# A nanobody against the molybdopterin synthase sulfur carrier subunit

The target is the molybdopterin synthase sulfur carrier subunit from Bacillaceae.

Target sequence: MNKILFFAHLRDIAGEESIMLNVAGKTVSELKEIISEKYSVDKLDTVMTAINEEFASSEEIIYDGDVIAFIPPVSGG

Starting nanobody sequence: QVQLQESGGGLVQPGGSLRLSCAASGSVVSISSVGWYRQAPGKQREPVAISSVGGTLYYAEPVKGRFTISRDNAQNKVYLQMNSLKPEDTAVYYCWLVNFKRMLYSWGQGTQVTVSS

Predicted starting complex, target first:
Amino acid sequence: MNKILFFAHLRDIAGEESIMLNVAGKTVSELKEIISEKYSVDKLDTVMTAINEEFASSEEIIYDGDVIAFIPPVSGG
Amino acid sequence: QVQLQESGGGLVQPGGSLRLSCAASGSVVSISSVGWYRQAPGKQREPVAISSVGGTLYYAEPVKGRFTISRDNAQNKVYLQMNSLKPEDTAVYYCWLVNFKRMLYSWGQGTQVTVSS
């Protein structure tokens, strides 16, 4: 089970600052596809991802208990 | 709210150097991940250099070996030393800060860097 943190406009799209998903064993890229499909948004390829406060590449594997943050490159205004 | 203010941008010849500074309000740099993004005309804003709160450094491939990010936690500042500048480095450079525990997320207003003869 993983906590997903949304920053900036992603919080508005998701309706929450965070959600819980079971995505252990998936890559960051696969998680982005899941989020994109869940909220009907375009690809999140410009969105930085952090795992446990360290920035991660799209190929990085997610483990159980990891906290994943999505940080878009815009400040919302 | 954390306010970020960049300085040090300007016009420089190819091969030149600039040092960007970013002053943050409050004593938050020591507990945050900080970095620099840039946006060239017609392109998406892209990461340039990041100093994570854990001490890990990231640099975009085009700038490796030429740019150096550093921080001064005591003065609550972030720096970007840019050497061997090229015309393709022309962009607005933004200071950036995130704290995942406090959900802080801030951008500066940007400083223009123009590399042209």

All structures and binding changes described here are computational predictions, not experimental observations.

## The three CDRs around target Glu54 and Phe55

The first variant changes binder Gly54 to Asn in CDR2 and Phe100 to Leu in CDR3 (numbering is sequential along each chain). Gly54 only grazes target Glu54, whereas Phe100 nestles among target Phe7, Ala50, Glu53, Phe55, Ala69 and Ile71. The pair is predicted to destabilize the complex. No reliable binding pose emerges. Leucine may fill this largely nonpolar patch less well than an aromatic ring, but its effect cannot be separated from that of Asn54.

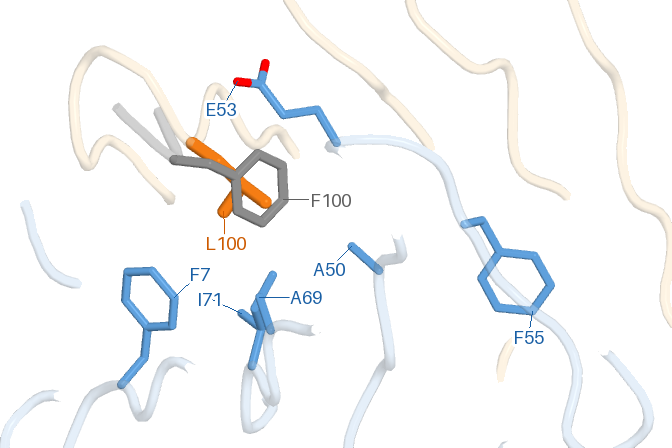
Binder Phe100 to Leu, with the old side chain in gray, the new one in orange, and target Phe7, Ala50, Glu53, Phe55, Ala69 and Ile71 in blue. In every panel, a dashed line is a polar contact in that particular model; some don't hold up in repeat predictions, and the text doesn't count them.

The starting design remains the parent, the best design so far, on which each new variant is built. Its CDR1 residue Ser33, which rests against target Phe55, now changes to Arg. By the model, this variant is less likely to bind. Its position on the target is uncertain; a long, charged side chain may not fit where serine meets the ring.

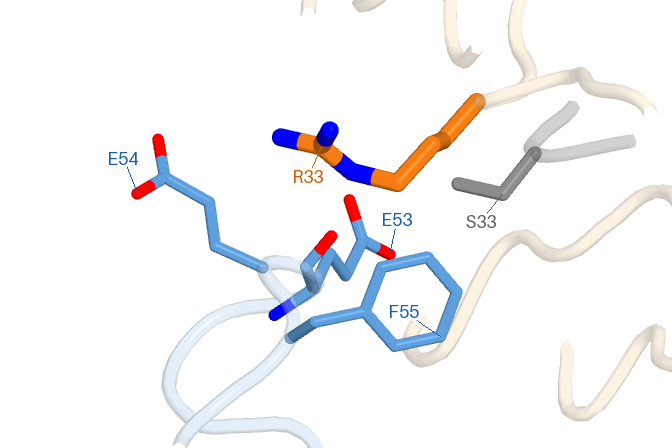
Binder Ser33 to Arg, near target Glu53, Glu54 and Phe55.

Changing binder Gly54 to Pro alters only the residue that brushes target Glu54. The modelled interface deteriorates, and the parent is kept. There is no dependable pose to inspect, but proline restricts the backbone and could distort CDR2.

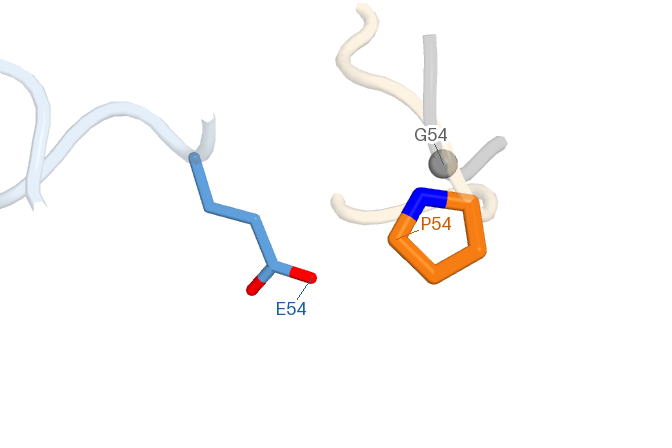
Binder Gly54 to Pro, beside target Glu54.

## The target's C-terminal tail and the flanks of the site

The next substitution is Tyr105 to Phe in the binder's CDR3. The tyrosine lies against target Phe7, Ala8 and Ile71 and hydrogen-bonds to the backbone of Pro72 and Val74. Removing its hydroxyl is predicted to stabilize the complex, and this variant becomes the parent.

Phe105 keeps the nonpolar contacts and adds one with target Val74. Binder Arg45 gains packing and a backbone hydrogen bond at that valine, while binder Trp107 loses its own bond there and its contacts with target Pro73 and Ser75. The hydroxyl thus seems dispensable, and the benefit may come from rearranged contacts along the tail.

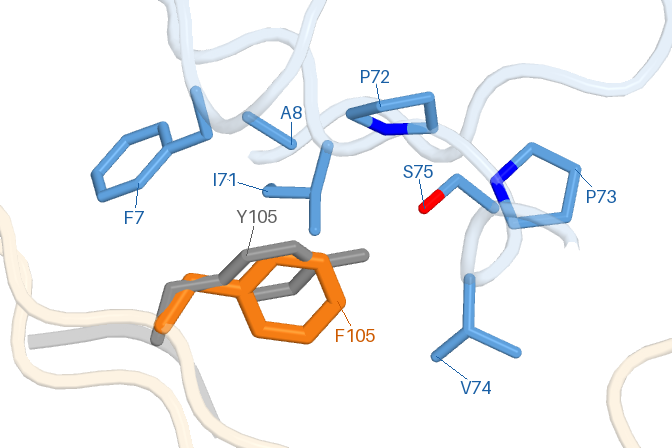
Binder Tyr105 to Phe, with target Phe7, Ala8 and Ile71 through Ser75.

Binder Tyr58 to Gln and Lys101 to Arg come together. Tyr58 touches target Phe55 in the starting design but has no persistent contact in this parent, and Lys101 forms a salt bridge with target Glu53. The modelled interface improves, so both are carried forward. Gln58 hydrogen-bonds to the backbone of target Phe55, and Arg101 preserves the salt bridge. Either the new bond or arginine's broader charged group could be responsible.

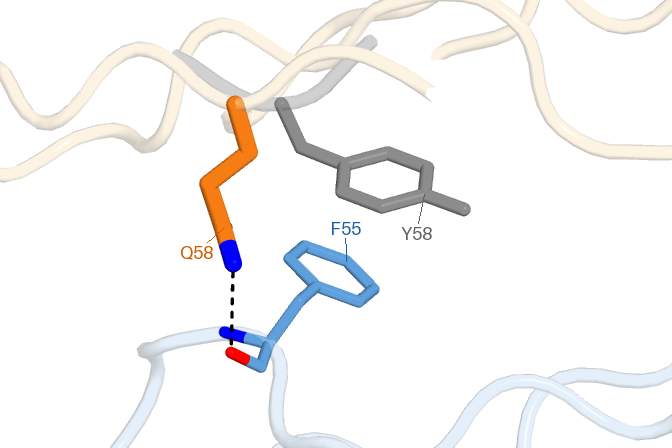
Binder Tyr58 to Gln, beside target Phe55.

## CDR2 hydrogen bonds and the base of CDR3

A further variant combines binder Gly54 to Ile with Trp96 to Tyr. The glycine scarcely reaches target Glu54, while the tryptophan leans on target Met48 and Phe55. The model makes this variant far less likely to bind, and it is dropped. Ile54 presses against target Glu54 and Tyr96 keeps both of tryptophan's partners, but binder Phe105 loses target Val74. A nonpolar group beside a carboxylate and a smaller ring at position 96 are both plausible costs.

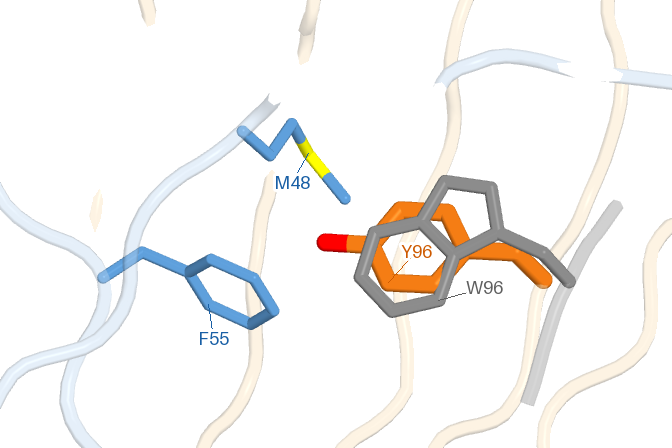
Binder Trp96 to Tyr, with target Met48 and Phe55.

Binder Ser52 and Thr56 each hydrogen-bond to target Glu54. Changing Ser52 to Thr and Thr56 to His is predicted to destabilize the complex greatly, and neither is kept. Thr52 retains its bond and adds packing against the glutamate, but His56 hardly reaches it, and binder Phe105 again parts from target Val74. The missing hydroxyl at position 56 may matter, as may crowding by the extra methyl group at 52.

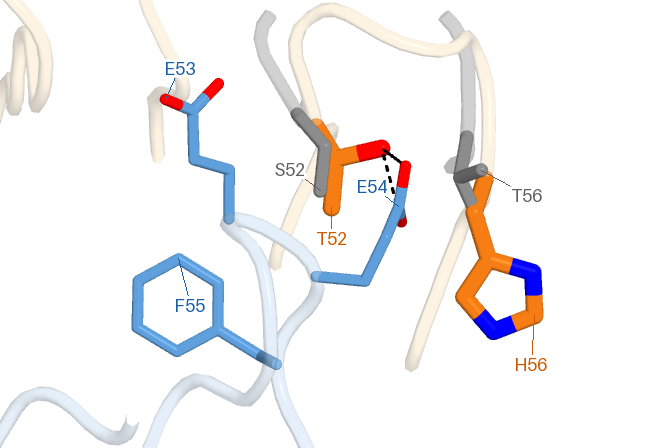
Binder Ser52 to Thr and Thr56 to His, with target Glu53, Glu54 and Phe55.

Binder Ser52 to Thr appears next with Phe105 to Leu. In the parent, the serine bonds to target Glu54, and the phenylalanine touches target Phe7, Ala8, Ile71 and Val74. The modelled interface deteriorates, leaving the parent in place. Thr52 keeps the bond and lies against target Glu54 and Phe55, while Leu105 reaches only Phe7 and Ile71. Both variants carrying Thr52 fare poorly, which hints that branching is unwelcome there, although neither isolates it.

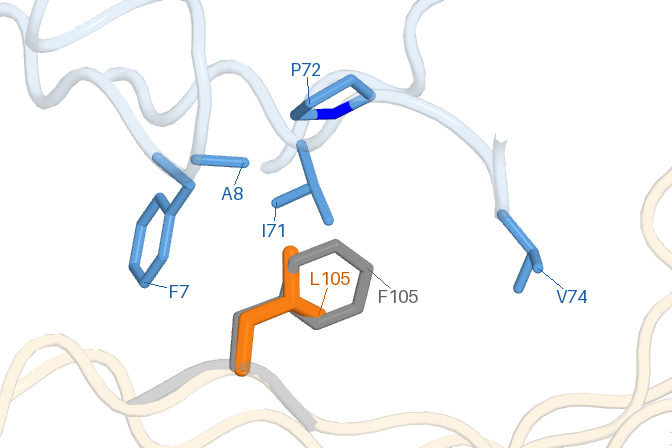
Binder Phe105 to Leu, with target Phe7, Ala8, Ile71, Pro72 and Val74.

Changing binder Thr56 to Gln and Trp96 to Ile affects the hydrogen bond to target Glu54 and the packing against target Met48 and Phe55, respectively. This variant is less likely to bind, by the model, and is set aside. Gln56 makes only glancing contact with Glu54, and Ile96 retains Met48 alone.

Elsewhere, binder Ser33, Val98 and Phe105 gain contacts, but Ser52 loses its hydrogen bond, Arg101 its salt bridge, and Arg45 its contact with target Pro73. The disrupted pairing with the target's glutamates probably outweighs the gains.

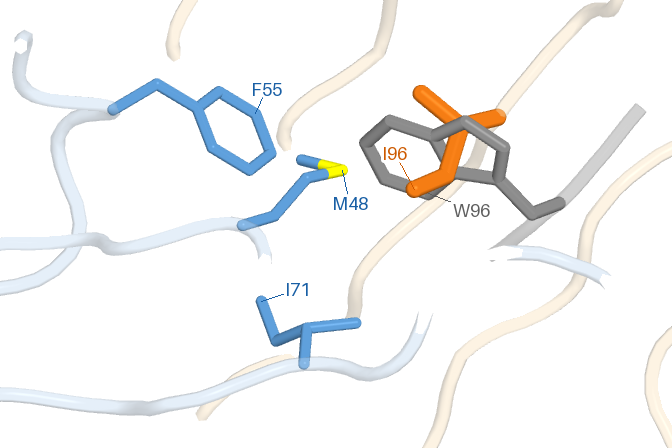
Binder Trp96 to Ile, with target Met48, Phe55 and Ile71.

Binder Leu104, which just skims target Phe7, changes to Ile. The predicted stability of the complex is essentially unchanged, and the parent stays. Ile104 is equally peripheral, so reshaping this side chain probably matters little to the target.

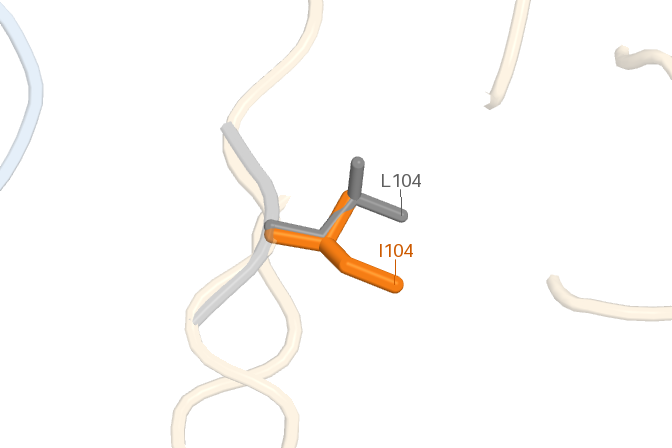
Binder Leu104 to Ile, with no target residue close enough to be drawn.

## The acidic loop and the neighbouring hydrophobic patch

The next variant changes binder Gly54 to Arg, again at the position that grazes target Glu54. The substitution is predicted to stabilize the complex and joins the parent. Arg54 forms salt bridges with target Glu53 and Glu54 and hydrogen-bonds to the backbone of Asn52, while binder Val53 gains contact with target Glu53. Glycine is evidently not required here. Unlike Asn, Pro or Ile, arginine offers both reach and positive charge, which likely suit this acidic loop.

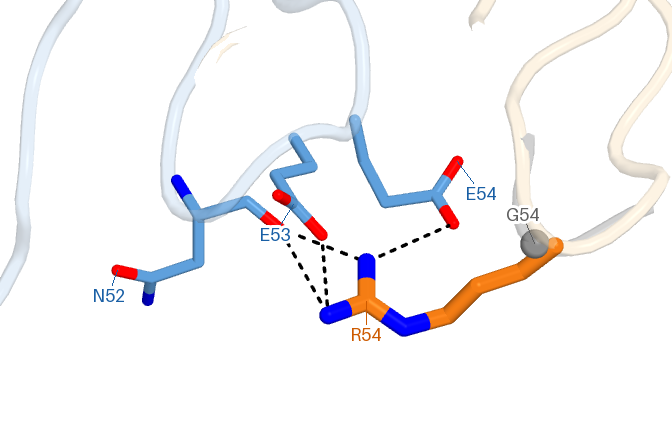
Binder Gly54 to Arg, with target Asn52, Glu53 and Glu54.

Binder Gln58 to Tyr is paired with Met103 to Phe. The glutamine bonds to the backbone of target Phe55, and the methionine lies across target Leu5 and Phe7. By the model, binding becomes less likely, so neither is retained.

Tyr58 keeps the backbone bond, contacts Phe55 and adds a hydrogen bond to target Glu54, against which binder Arg54 now also packs. Phe103 touches target Leu5, Phe7 and Glu17. These richer contacts do not explain the result, a reminder that more contact need not mean a better fit.

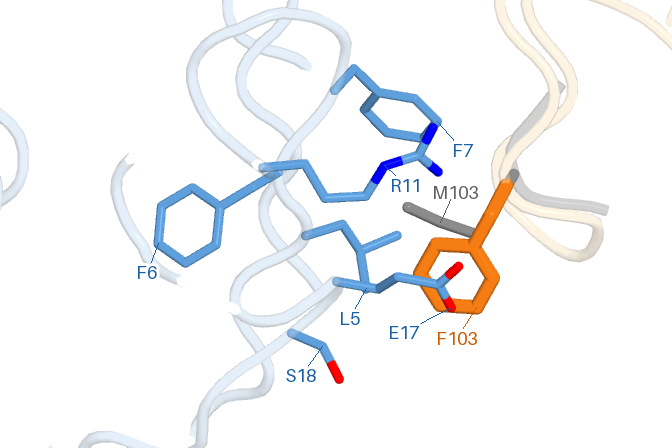
Binder Met103 to Phe, with target residues including Leu5, Phe7, Arg11 and Glu17.

Binder Phe100 to Tyr adds a hydroxyl to the ring surrounded by target Phe7, Ala50, Glu53, Phe55, Ala69 and Ile71. The modelled interface deteriorates, and phenylalanine stays. Tyr100 gains target Leu5 but loses Phe55. Binder Ser33 also loses target Phe55, and binder Trp107 loses a hydrogen bond to the backbone of target Ser75. The mostly nonpolar patch may accommodate a hydroxyl only by shifting the ring.

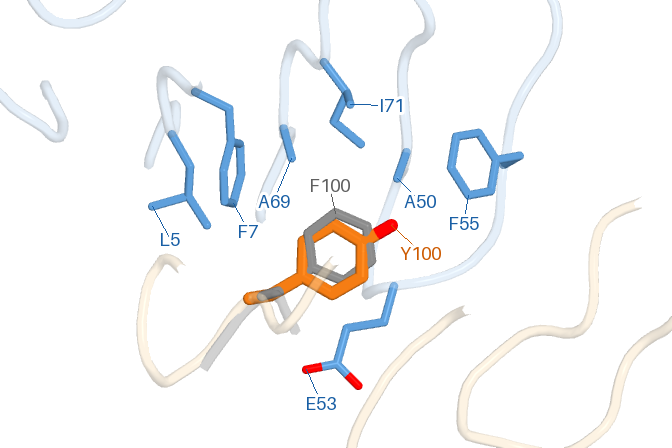
Binder Phe100 to Tyr, among target Leu5, Phe7, Ala50, Glu53, Phe55, Ala69 and Ile71.

In another variant, binder Ser52 changes to Ala and Val98 to Leu. The serine hydrogen-bonds to target Glu54, and the valine sits against target Phe7. Together they are predicted to destabilize the complex severely, and both are discarded. The model cannot place this nanobody with confidence. Alanine lacks the bonding hydroxyl, and the larger leucine might crowd the hydrophobic patch, so either could contribute.

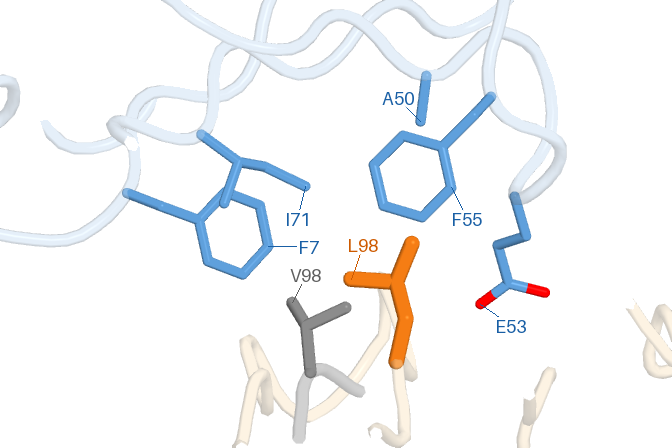
Binder Val98 to Leu, with target Phe7, Ala50, Glu53, Phe55 and Ile71.

Binder Thr56 to Leu and Arg101 to Tyr replace a hydrogen-bond partner of target Glu54 and a salt-bridge partner of target Glu53. The modelled interface deteriorates sharply, and the parent stands. Leu56 touches Glu54 without bonding, and Tyr101 finds no lasting partner. Binder Arg45, Val53 and Phe105 also lose contact with target Ser75, Glu53 and Val74, respectively. Depriving neighbouring carboxylates of polar partners is a likely cause.

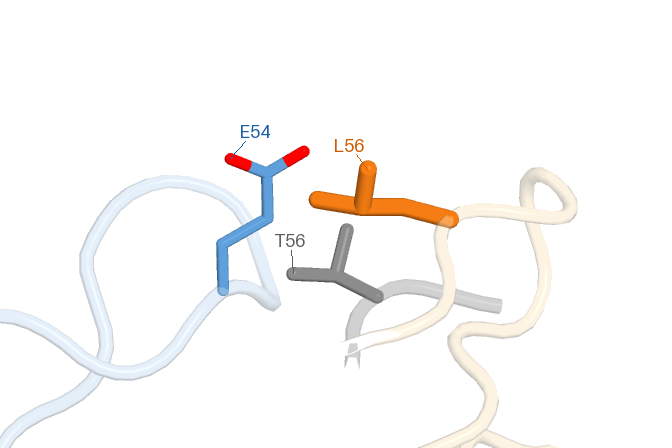
Binder Thr56 to Leu, beside target Glu54.

Binder Phe100 to Ser puts a small polar group in place of the ring that contacts target Phe7, Phe55, Ile71 and their neighbours. This variant is far less likely to bind, according to the model, and is not kept. It yields no trustworthy pose. Because the substitution is made alone, it gives the clearest evidence that the ring anchors the interface, presumably by covering nonpolar surface that serine cannot.

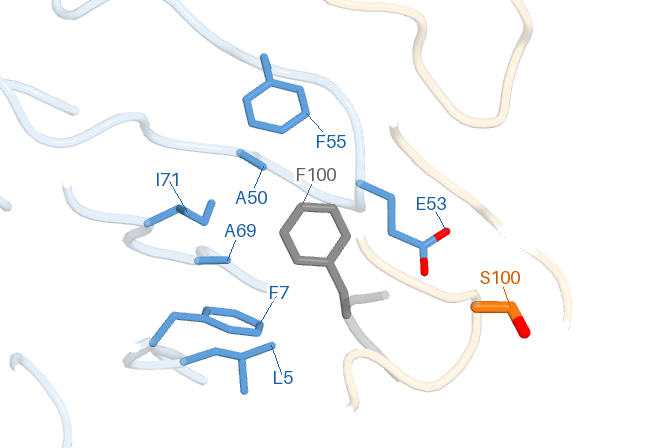
Binder Phe100 to Ser, laid onto the parent's pose, with target Leu5, Phe7, Ala50, Glu53, Phe55, Ala69 and Ile71.

## CDR3 along the target's N-terminal segment

Binder Arg102 to Leu accompanies Phe105 to Glu. The arginine has no consistent target contact, while the phenylalanine meets target Phe7, Ala8, Ile71 and Val74. The pair is predicted to stabilize the complex, and the variant becomes the parent.

Leu102 also lacks a steady partner, and Glu105 touches only target Phe7. Binder Arg45 loses its hold on target Val74, and binder Tyr37 loses target Met48. In CDR2, however, Ile50, Ser52 and Arg54 gain packing against target Met48, Phe55 and Glu54, respectively. The nanobody may settle more closely on that side, but the contacts at the substituted positions do not explain the gain, and neither substitution can be credited alone.

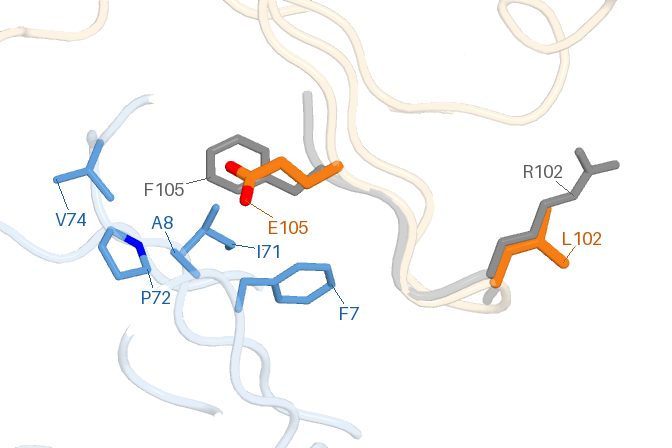
Binder Phe105 to Glu and Arg102 to Leu, with target Phe7, Ala8, Ile71, Pro72 and Val74.

On this parent, Thr56 changes to Lys and Met103 to Leu. The threonine bonds to target Glu54, and the methionine now spans target Leu5, Phe7 and Glu17. The modelled interface deteriorates, and the pair is dropped.

Lys56 lies against Glu54 with neither a hydrogen bond nor a salt bridge. Leu103 loses Phe7, although its backbone bonds to target Arg11. Binder Ser33 and Ser52 lose packing against target Phe55, as does binder Arg54 against target Glu54. A nearby positive charge may be no substitute for a well-placed hydroxyl, though Leu103 could also be responsible.

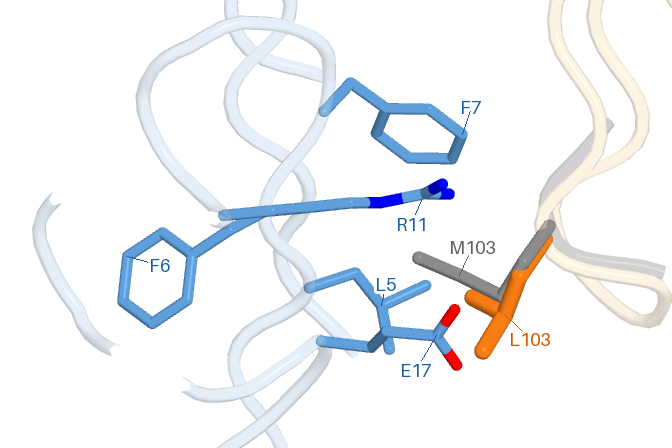
Binder Met103 to Leu, with target Leu5, Phe6, Phe7, Arg11 and Glu17.

## The interface as a whole

The best design differs from the start by Gly54 to Arg, Tyr58 to Gln, Lys101 to Arg, Arg102 to Leu and Tyr105 to Glu, the last by way of Phe. By the model, it is far more likely to bind than the starting nanobody, and its interface is predicted with confidence.

Best design: QVQLQESGGGLVQPGGSLRLSCAASGSVVSISSVGWYRQAPGKQREPVAISSVRGTLQYAEPVKGRFTISRDNAQNKVYLQMNSLKPEDTAVYYCWLVNFRLMLESWGQGTQVTVSS

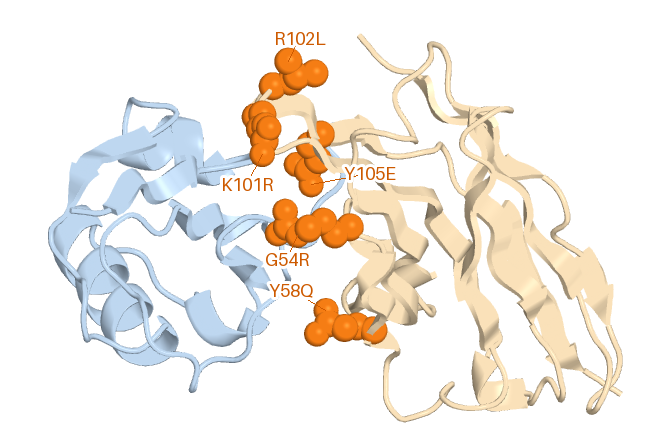
The whole final complex, with the target in pale blue, the binder in pale orange, and side chains that differ from the start as orange spheres.

The predictions favor a binder that covers the target's hydrophobic patch and supplies polar partners to the adjacent acidic loop. Binder Phe100 is central to the patch around target Phe7, Phe55 and Ile71, supported by binder Ile50, Trp96, Val98 and Met103. Framework Tyr37 and Trp107 meet the target's tail. At target Glu53 and Glu54, the favored partners are long, positive side chains at binder positions 54 and 101 and small hydroxyl-bearing ones, Ser52 and Thr56. Binder position 105 needs neither its original hydroxyl nor, when paired with Leu102, a ring, and position 104 accepts Leu or Ile.

The predictions argue against a hydroxyl-bearing residue at binder position 100, arginine at 33 and proline at 54. They also discourage shrinking Trp96, replacing Met103 or giving up the hydrogen bonds to target Glu54, although those cautions rest on paired substitutions and are less certain.